Mutating a nanobody against an Aquificota UPF0033 domain-containing protein

The target was a UPF0033 domain-containing protein from Aquificota, possibly just one domain of it: MGRVIRLDVRDMEPPQPLVEISRRLGELEEGDRLEVLGSRPFVNLIPRLEELGFKYSIEEVEEGYLLTVER

The starting nanobody, numbered sequentially along its chain: QVQLVESGGGLVQTGGSLRLSCAASGRVDSIIEVGWFRQAPGKEREFVSSIFLEDDETFYANSVKGRFTISRDNAKNTVYLQMNSLKAEDTAVYYCAALEIVLYDDDEDSMKLYWGQGTQVTVSS

All structures here were modelled, so read each binding effect as a prediction rather than a measurement.

The first design, F52N, had far lower predicted affinity than the starting nanobody. In CDR2, F52 had rested against the target's helical residues S22 and R23. Asparagine offers much less nonpolar surface, which may explain the loss, but the variant could not be placed reliably on the target.

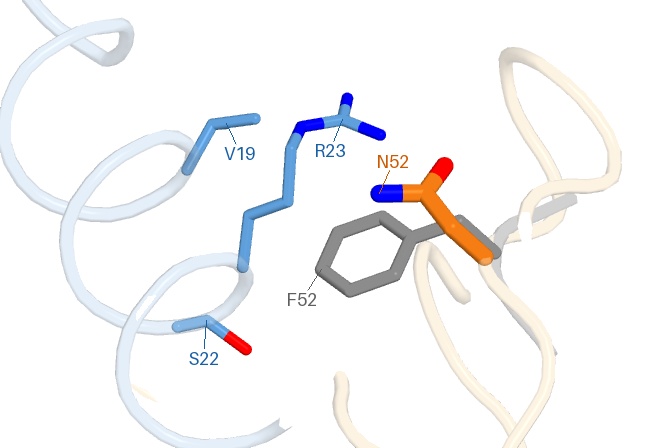
F52N laid onto the earlier pose by target V19, S22 and R23, with the old side chain gray, the new one orange and target residues blue. The close-ups each come from a single predicted structure, whose polar contacts are dashed; some don't hold up in repeat predictions, and the text doesn't count them.

E57W+L99T+I101V+M111Y badly hurt predicted binding. It removed the salt bridge from CDR2's E57 to target R23 and altered CDR3, where L99 had grazed target S22, I101 had covered P15, L18 and V19, and M111 had met L18, L45 and R48. No trustworthy pose emerged, and no single mutation could be blamed.

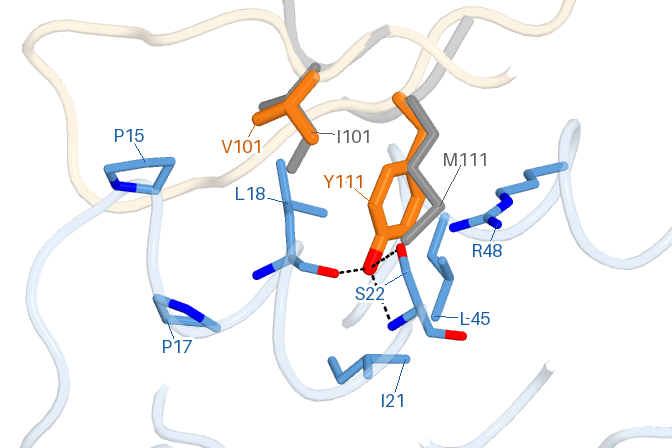
M111Y and I101V near target P15, L18, S22, L45 and R48.

With I101V alone, modelled binding came out weaker than for the incumbent, still the starting sequence. Valine is a carbon shorter and may have covered the target's nonpolar P15, L18 and V19 less well in this background, though its placement was uncertain.

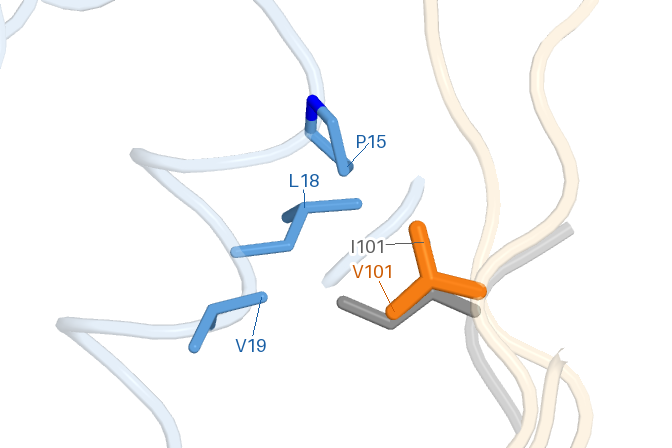
I101V beside target P15, L18 and V19.

In the presence of L99G+D107E+M111I+L113K, predicted binding appeared diminished. Among these CDR3 positions, D107 had formed a salt bridge with target R40, and L113 had lain against target R48, E51 and L52. Lysine beside that arginine and leucine could be unfavorable, but the pose was too uncertain to tell.

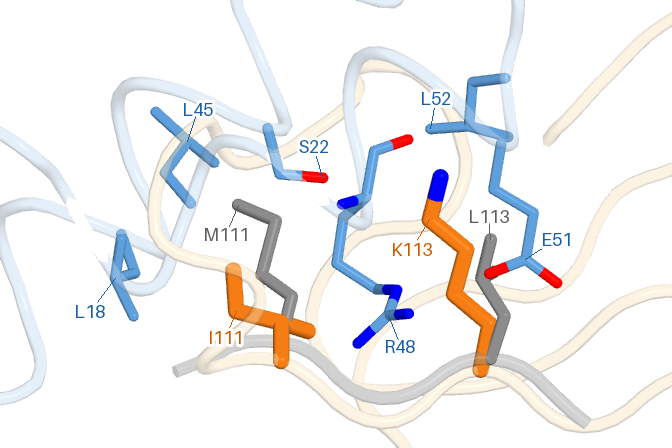
M111I and L113K overlaid on the earlier pose, near target L18, L45, R48, E51 and L52.

E33N likely made the nanobody neither tighter nor looser in the model, and was not kept. This CDR1 position lost its hydrogen bond to target S22, while binder E108 and W115 gained contact with target R40 and E51, respectively. The hydrogen bond was apparently dispensable or compensated.

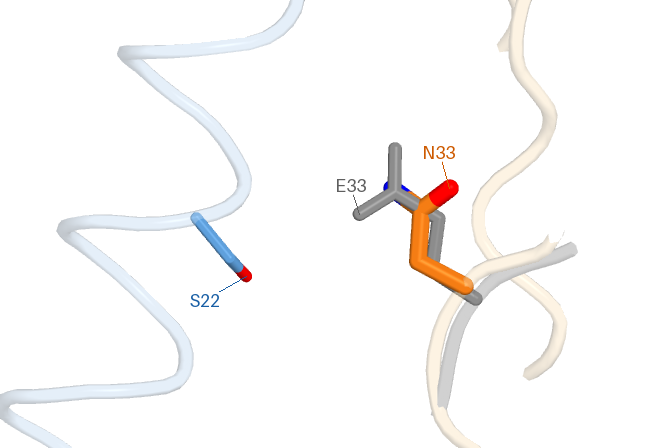
E33N next to target S22.

S110P lowered predicted affinity. In CDR3, S110 had touched target N44. Proline restricts the backbone and removes its amide hydrogen, so it may have disturbed the loop, although there was no dependable pose to check.

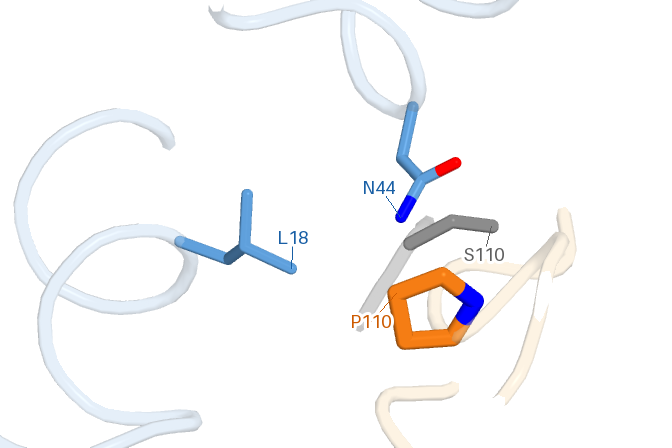
S110P near target L18 and N44.

S110E+L113V helped predicted binding and became the incumbent. E110 only brushed target L18, N44 and R48, while the smaller V113 kept leucine's contacts with target R48, E51 and L52. Framework W115 settled against target E51, and the salt bridge from D107 to target R40 disappeared. Extra negative charge near target R48 may have helped, but neither mutation was tested alone.

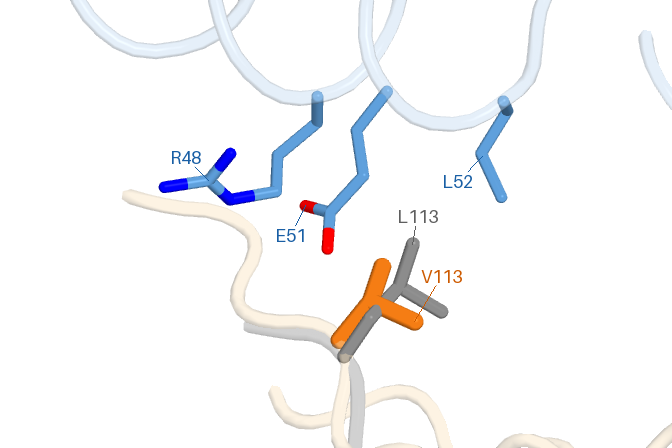
L113V with target R48, E51 and L52.

With E33A+F52P+E54D+L99G, computed binding came out far weaker than for the incumbent. E33 and L99 had only skimmed target S22, whereas F52 had leaned on target R23 and E54 had paired with its charge. Proline may have distorted CDR2, but the model settled on no clear arrangement.

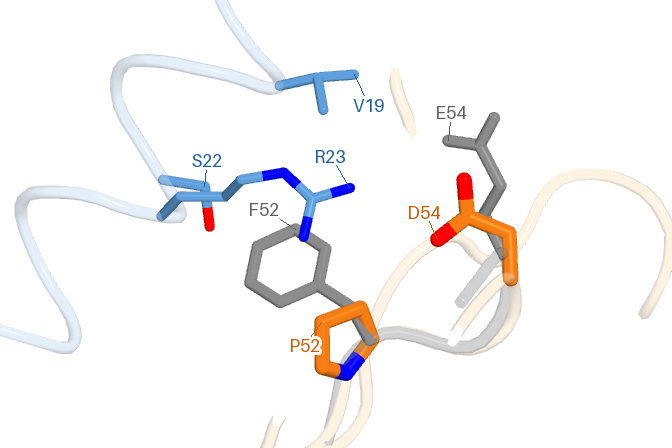
F52P and E54D superimposed on the earlier pose, by target V19, S22 and R23.

In the presence of D109E, predicted binding appeared unaffected, and the incumbent stayed. The longer CDR3 side chain kept target L18, traded P14 for P17, and made a backbone hydrogen bond to target N44, which binder E110 now also contacted. The rearrangement seemed an even exchange.

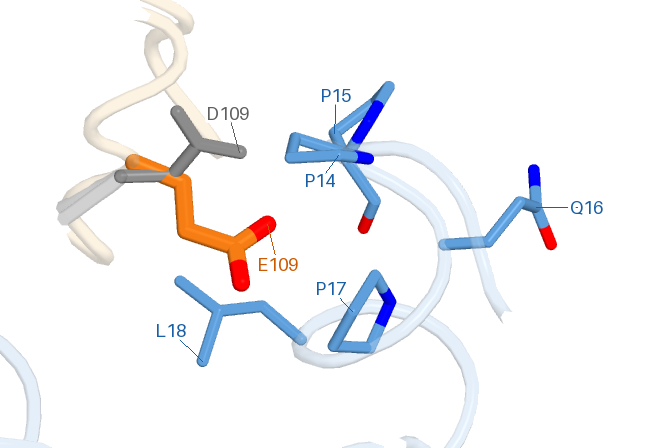
D109E along target P14 through L18.

E54D likely made the nanobody a tighter binder in the model, and it was carried forward. The salt bridge to target R23 survived, while V113 lost contact with target R48. Aspartate might hold the same charge in place with less flexibility, but the contacts themselves did not explain the gain.

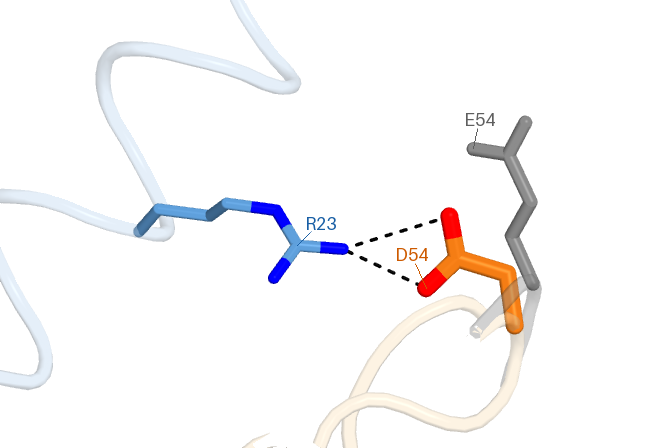
E54D beside target R23.

E33N+D56G+D109E had higher predicted affinity and became the incumbent. N33 gave up faint contacts with target S22 and G26, and CDR2 position 56 had no lasting contact before or after. E109 lay along target P15, P17 and L18, while F52 gained target G26 and W115 lost target L52. Since E33N and D109E had each been neutral earlier, glycine may have eased the CDR2 turn, or the mutations may have worked only together.

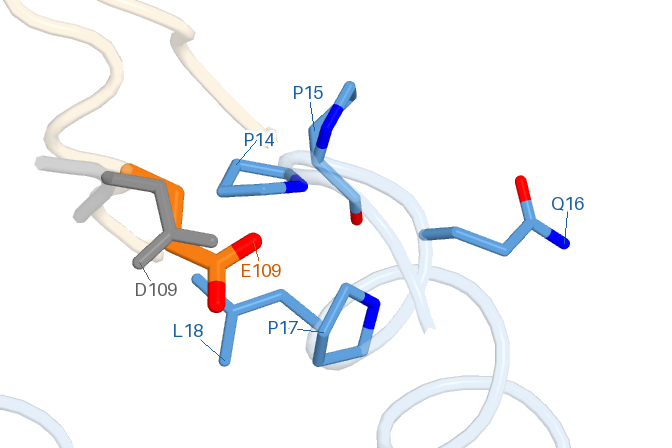
D109E with the target stretch from P14 to L18.

F52N, tried on this new incumbent, hurt predicted binding. The ring had spanned target S22, R23 and G26, whereas asparagine only grazed R23. New contacts from L99 and W115 to target L52 apparently did not make up for that.

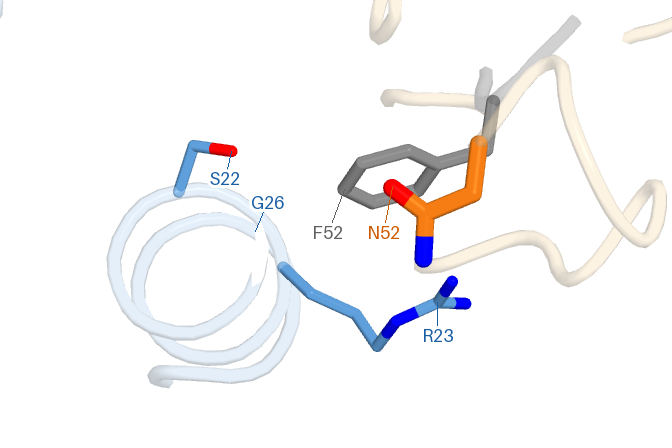
F52N facing target S22, R23 and G26.

With F52A+D55G+L99Y, modelled binding came out far weaker. A52 and G55 no longer engaged the target, and the salt bridges from both D55 and E57 to target R23 vanished. Y99 reached target L52, but the pose shifted, with E109 leaving target P17 and M111 leaving L45. A weakened CDR2 grip and the bulkier tyrosine were both plausible causes.

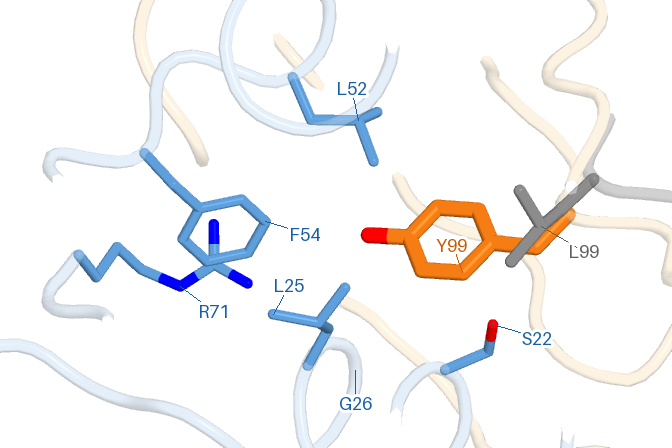
L99Y near target S22, L25, G26 and L52.

In the presence of F59Y+E110T+M111F, predicted binding appeared greatly diminished. In CDR2, Y59 kept the contacts with target G26 and E27. T110 hydrogen-bonded to the backbone of target N44, and F111 added target L25 to methionine's L18, S22, L45 and R48, though E109 lost target P15. The added contacts did not explain the result; a rigid ring at 111 or the lost charge at 110 might have.

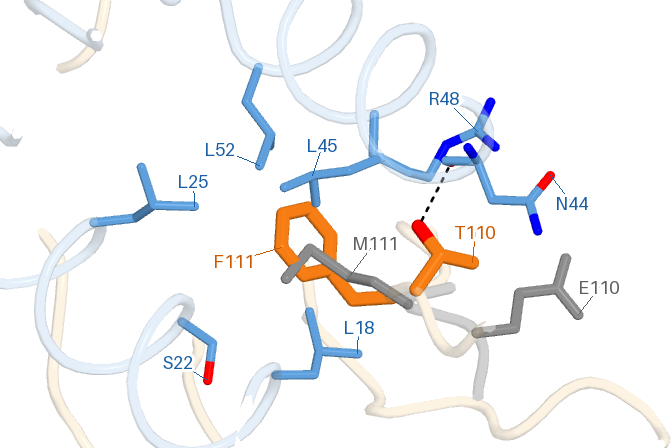
M111F and E110T among target L18, S22, L25, N44, L45 and R48.

D55V+F59L+I101L likely made the nanobody a much looser binder in the model. It removed an acid paired with target R23, replaced the ring over target G26 and E27, and changed the branching against target L18 and V19. Without a credible pose, these effects could not be separated.

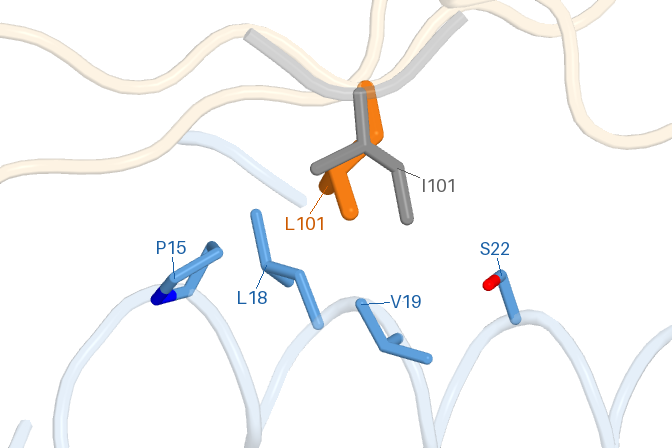
I101L near target P15, L18, V19 and S22.

I32F+F52M+E57D had lower predicted affinity than the incumbent. In CDR1, F32 lay on target V19 and S22, where isoleucine had only skimmed S22. M52 touched target V19 and R23 but gave up S22 and G26. D57 kept the R23 salt bridge and no longer sat near the like charge of target E27. Elsewhere contacts were both gained and lost, leaving no clear cause.

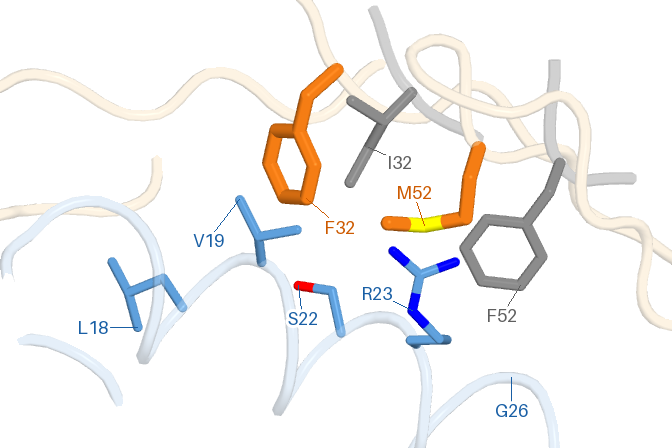
F52M and I32F by target V19, S22, R23 and G26.

F52Q+D54G+L103K+V113E severely hurt predicted binding, and no convincing pose was found. The design removed a ring and an acid from around target R23, put a charge where CDR3's L103 had covered target P14 and P15, and placed an acid where V113 had met target E51 and L52. Lost nonpolar contact and charge repulsion could both have contributed.

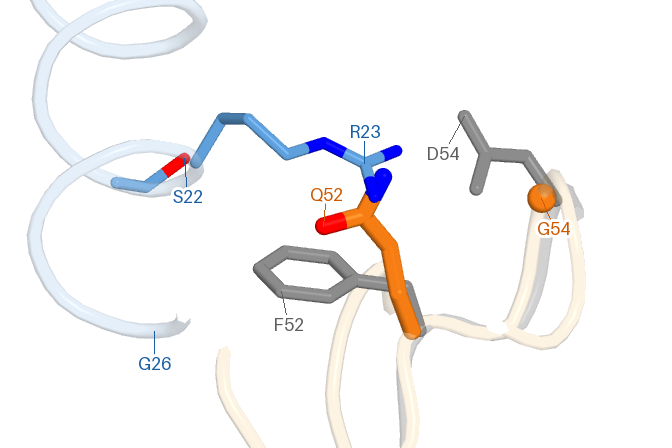
F52Q and D54G laid onto the earlier pose, near target S22, R23 and G26.

With M111Y alone, computed binding came out far weaker. Tyrosine kept methionine's partners, target L18, S22, L45 and R48, and even hydrogen-bonded to the backbone of L18 and S22. However, F52 lost target G26 and E109 lost target P15. The ring was probably too bulky for this spot between target helices, which would also fit the earlier designs with an aromatic here.

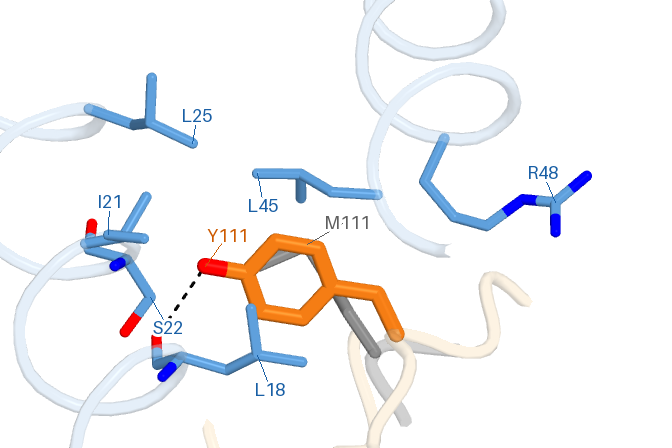
M111Y among target L18, I21, S22, L25, L45 and R48.

In the presence of F52N+E57S+I101V+M111L, predicted binding appeared enhanced, making this the incumbent. N52 now hydrogen-bonded to target E27 and the backbone of R23. S57 gave up the R23 salt bridge but also removed an acid from beside target E27. V101 kept target L18 and V19, and L111 kept only L45 and R48. Binder I32 gained contact with target V19, S22 and R23, while F59 left G26. F52N and I101V had each lost alone, so context evidently mattered. Perhaps removing E57 let N52 approach E27, but no design isolated that.

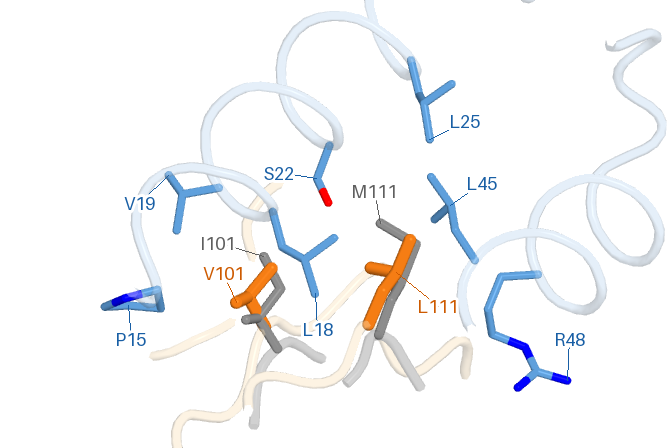
M111L and I101V with target L18, V19, L45 and R48.

That design was the best overall, with a confidently modelled interface and far better predicted binding than the start. It carried E33N+F52N+E54D+D56G+E57S+I101V+D109E+S110E+M111L+L113V.

Its sequence: QVQLVESGGGLVQTGGSLRLSCAASGRVDSIINVGWFRQAPGKEREFVSSINLDDGSTFYANSVKGRFTISRDNAKNTVYLQMNSLKAEDTAVYYCAALEVVLYDDDEEELKVYWGQGTQVTVSS

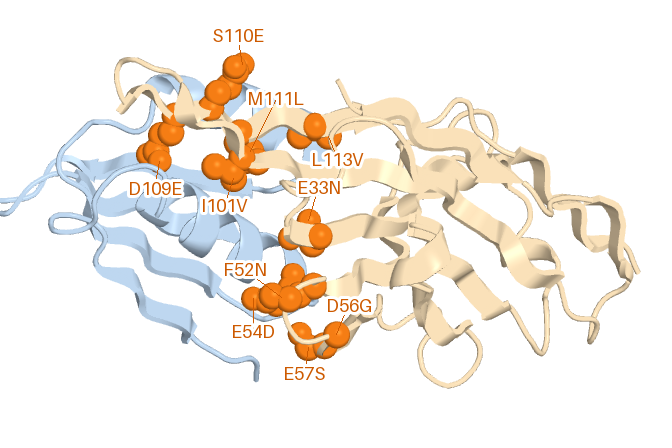
The whole final complex, with the target pale blue, the binder pale orange and side chains that differ from the start as orange spheres.

For this target, the predictions favored acids around its R23, supplied by binder D54 and D55, with aspartate preferred to glutamate at 54. Position 52 did better as phenylalanine while E57 was present, and asparagine succeeded only in the combination that included S57. Binder F59 covered target E27 and E29, and framework K65 paired with E29, though neither was tested alone.

In CDR3, the predictions favored modest aliphatic side chains: V101 and L103 over target P14, P15, L18 and V19, L111 against L45 and R48, and V113 against R48, E51 and L52. Framework F37 and W115 also covered target L52. Either acid suited binder position 109, and glutamate was retained at 110.

They argued against aromatics at binder position 111 and proline at 110 and, from combined mutations only, against charges at 103 or 113 and removing the acids at 54 or 55. Extra contacts did not guarantee better predicted binding, and mutations that lost alone could still belong in a favored combination.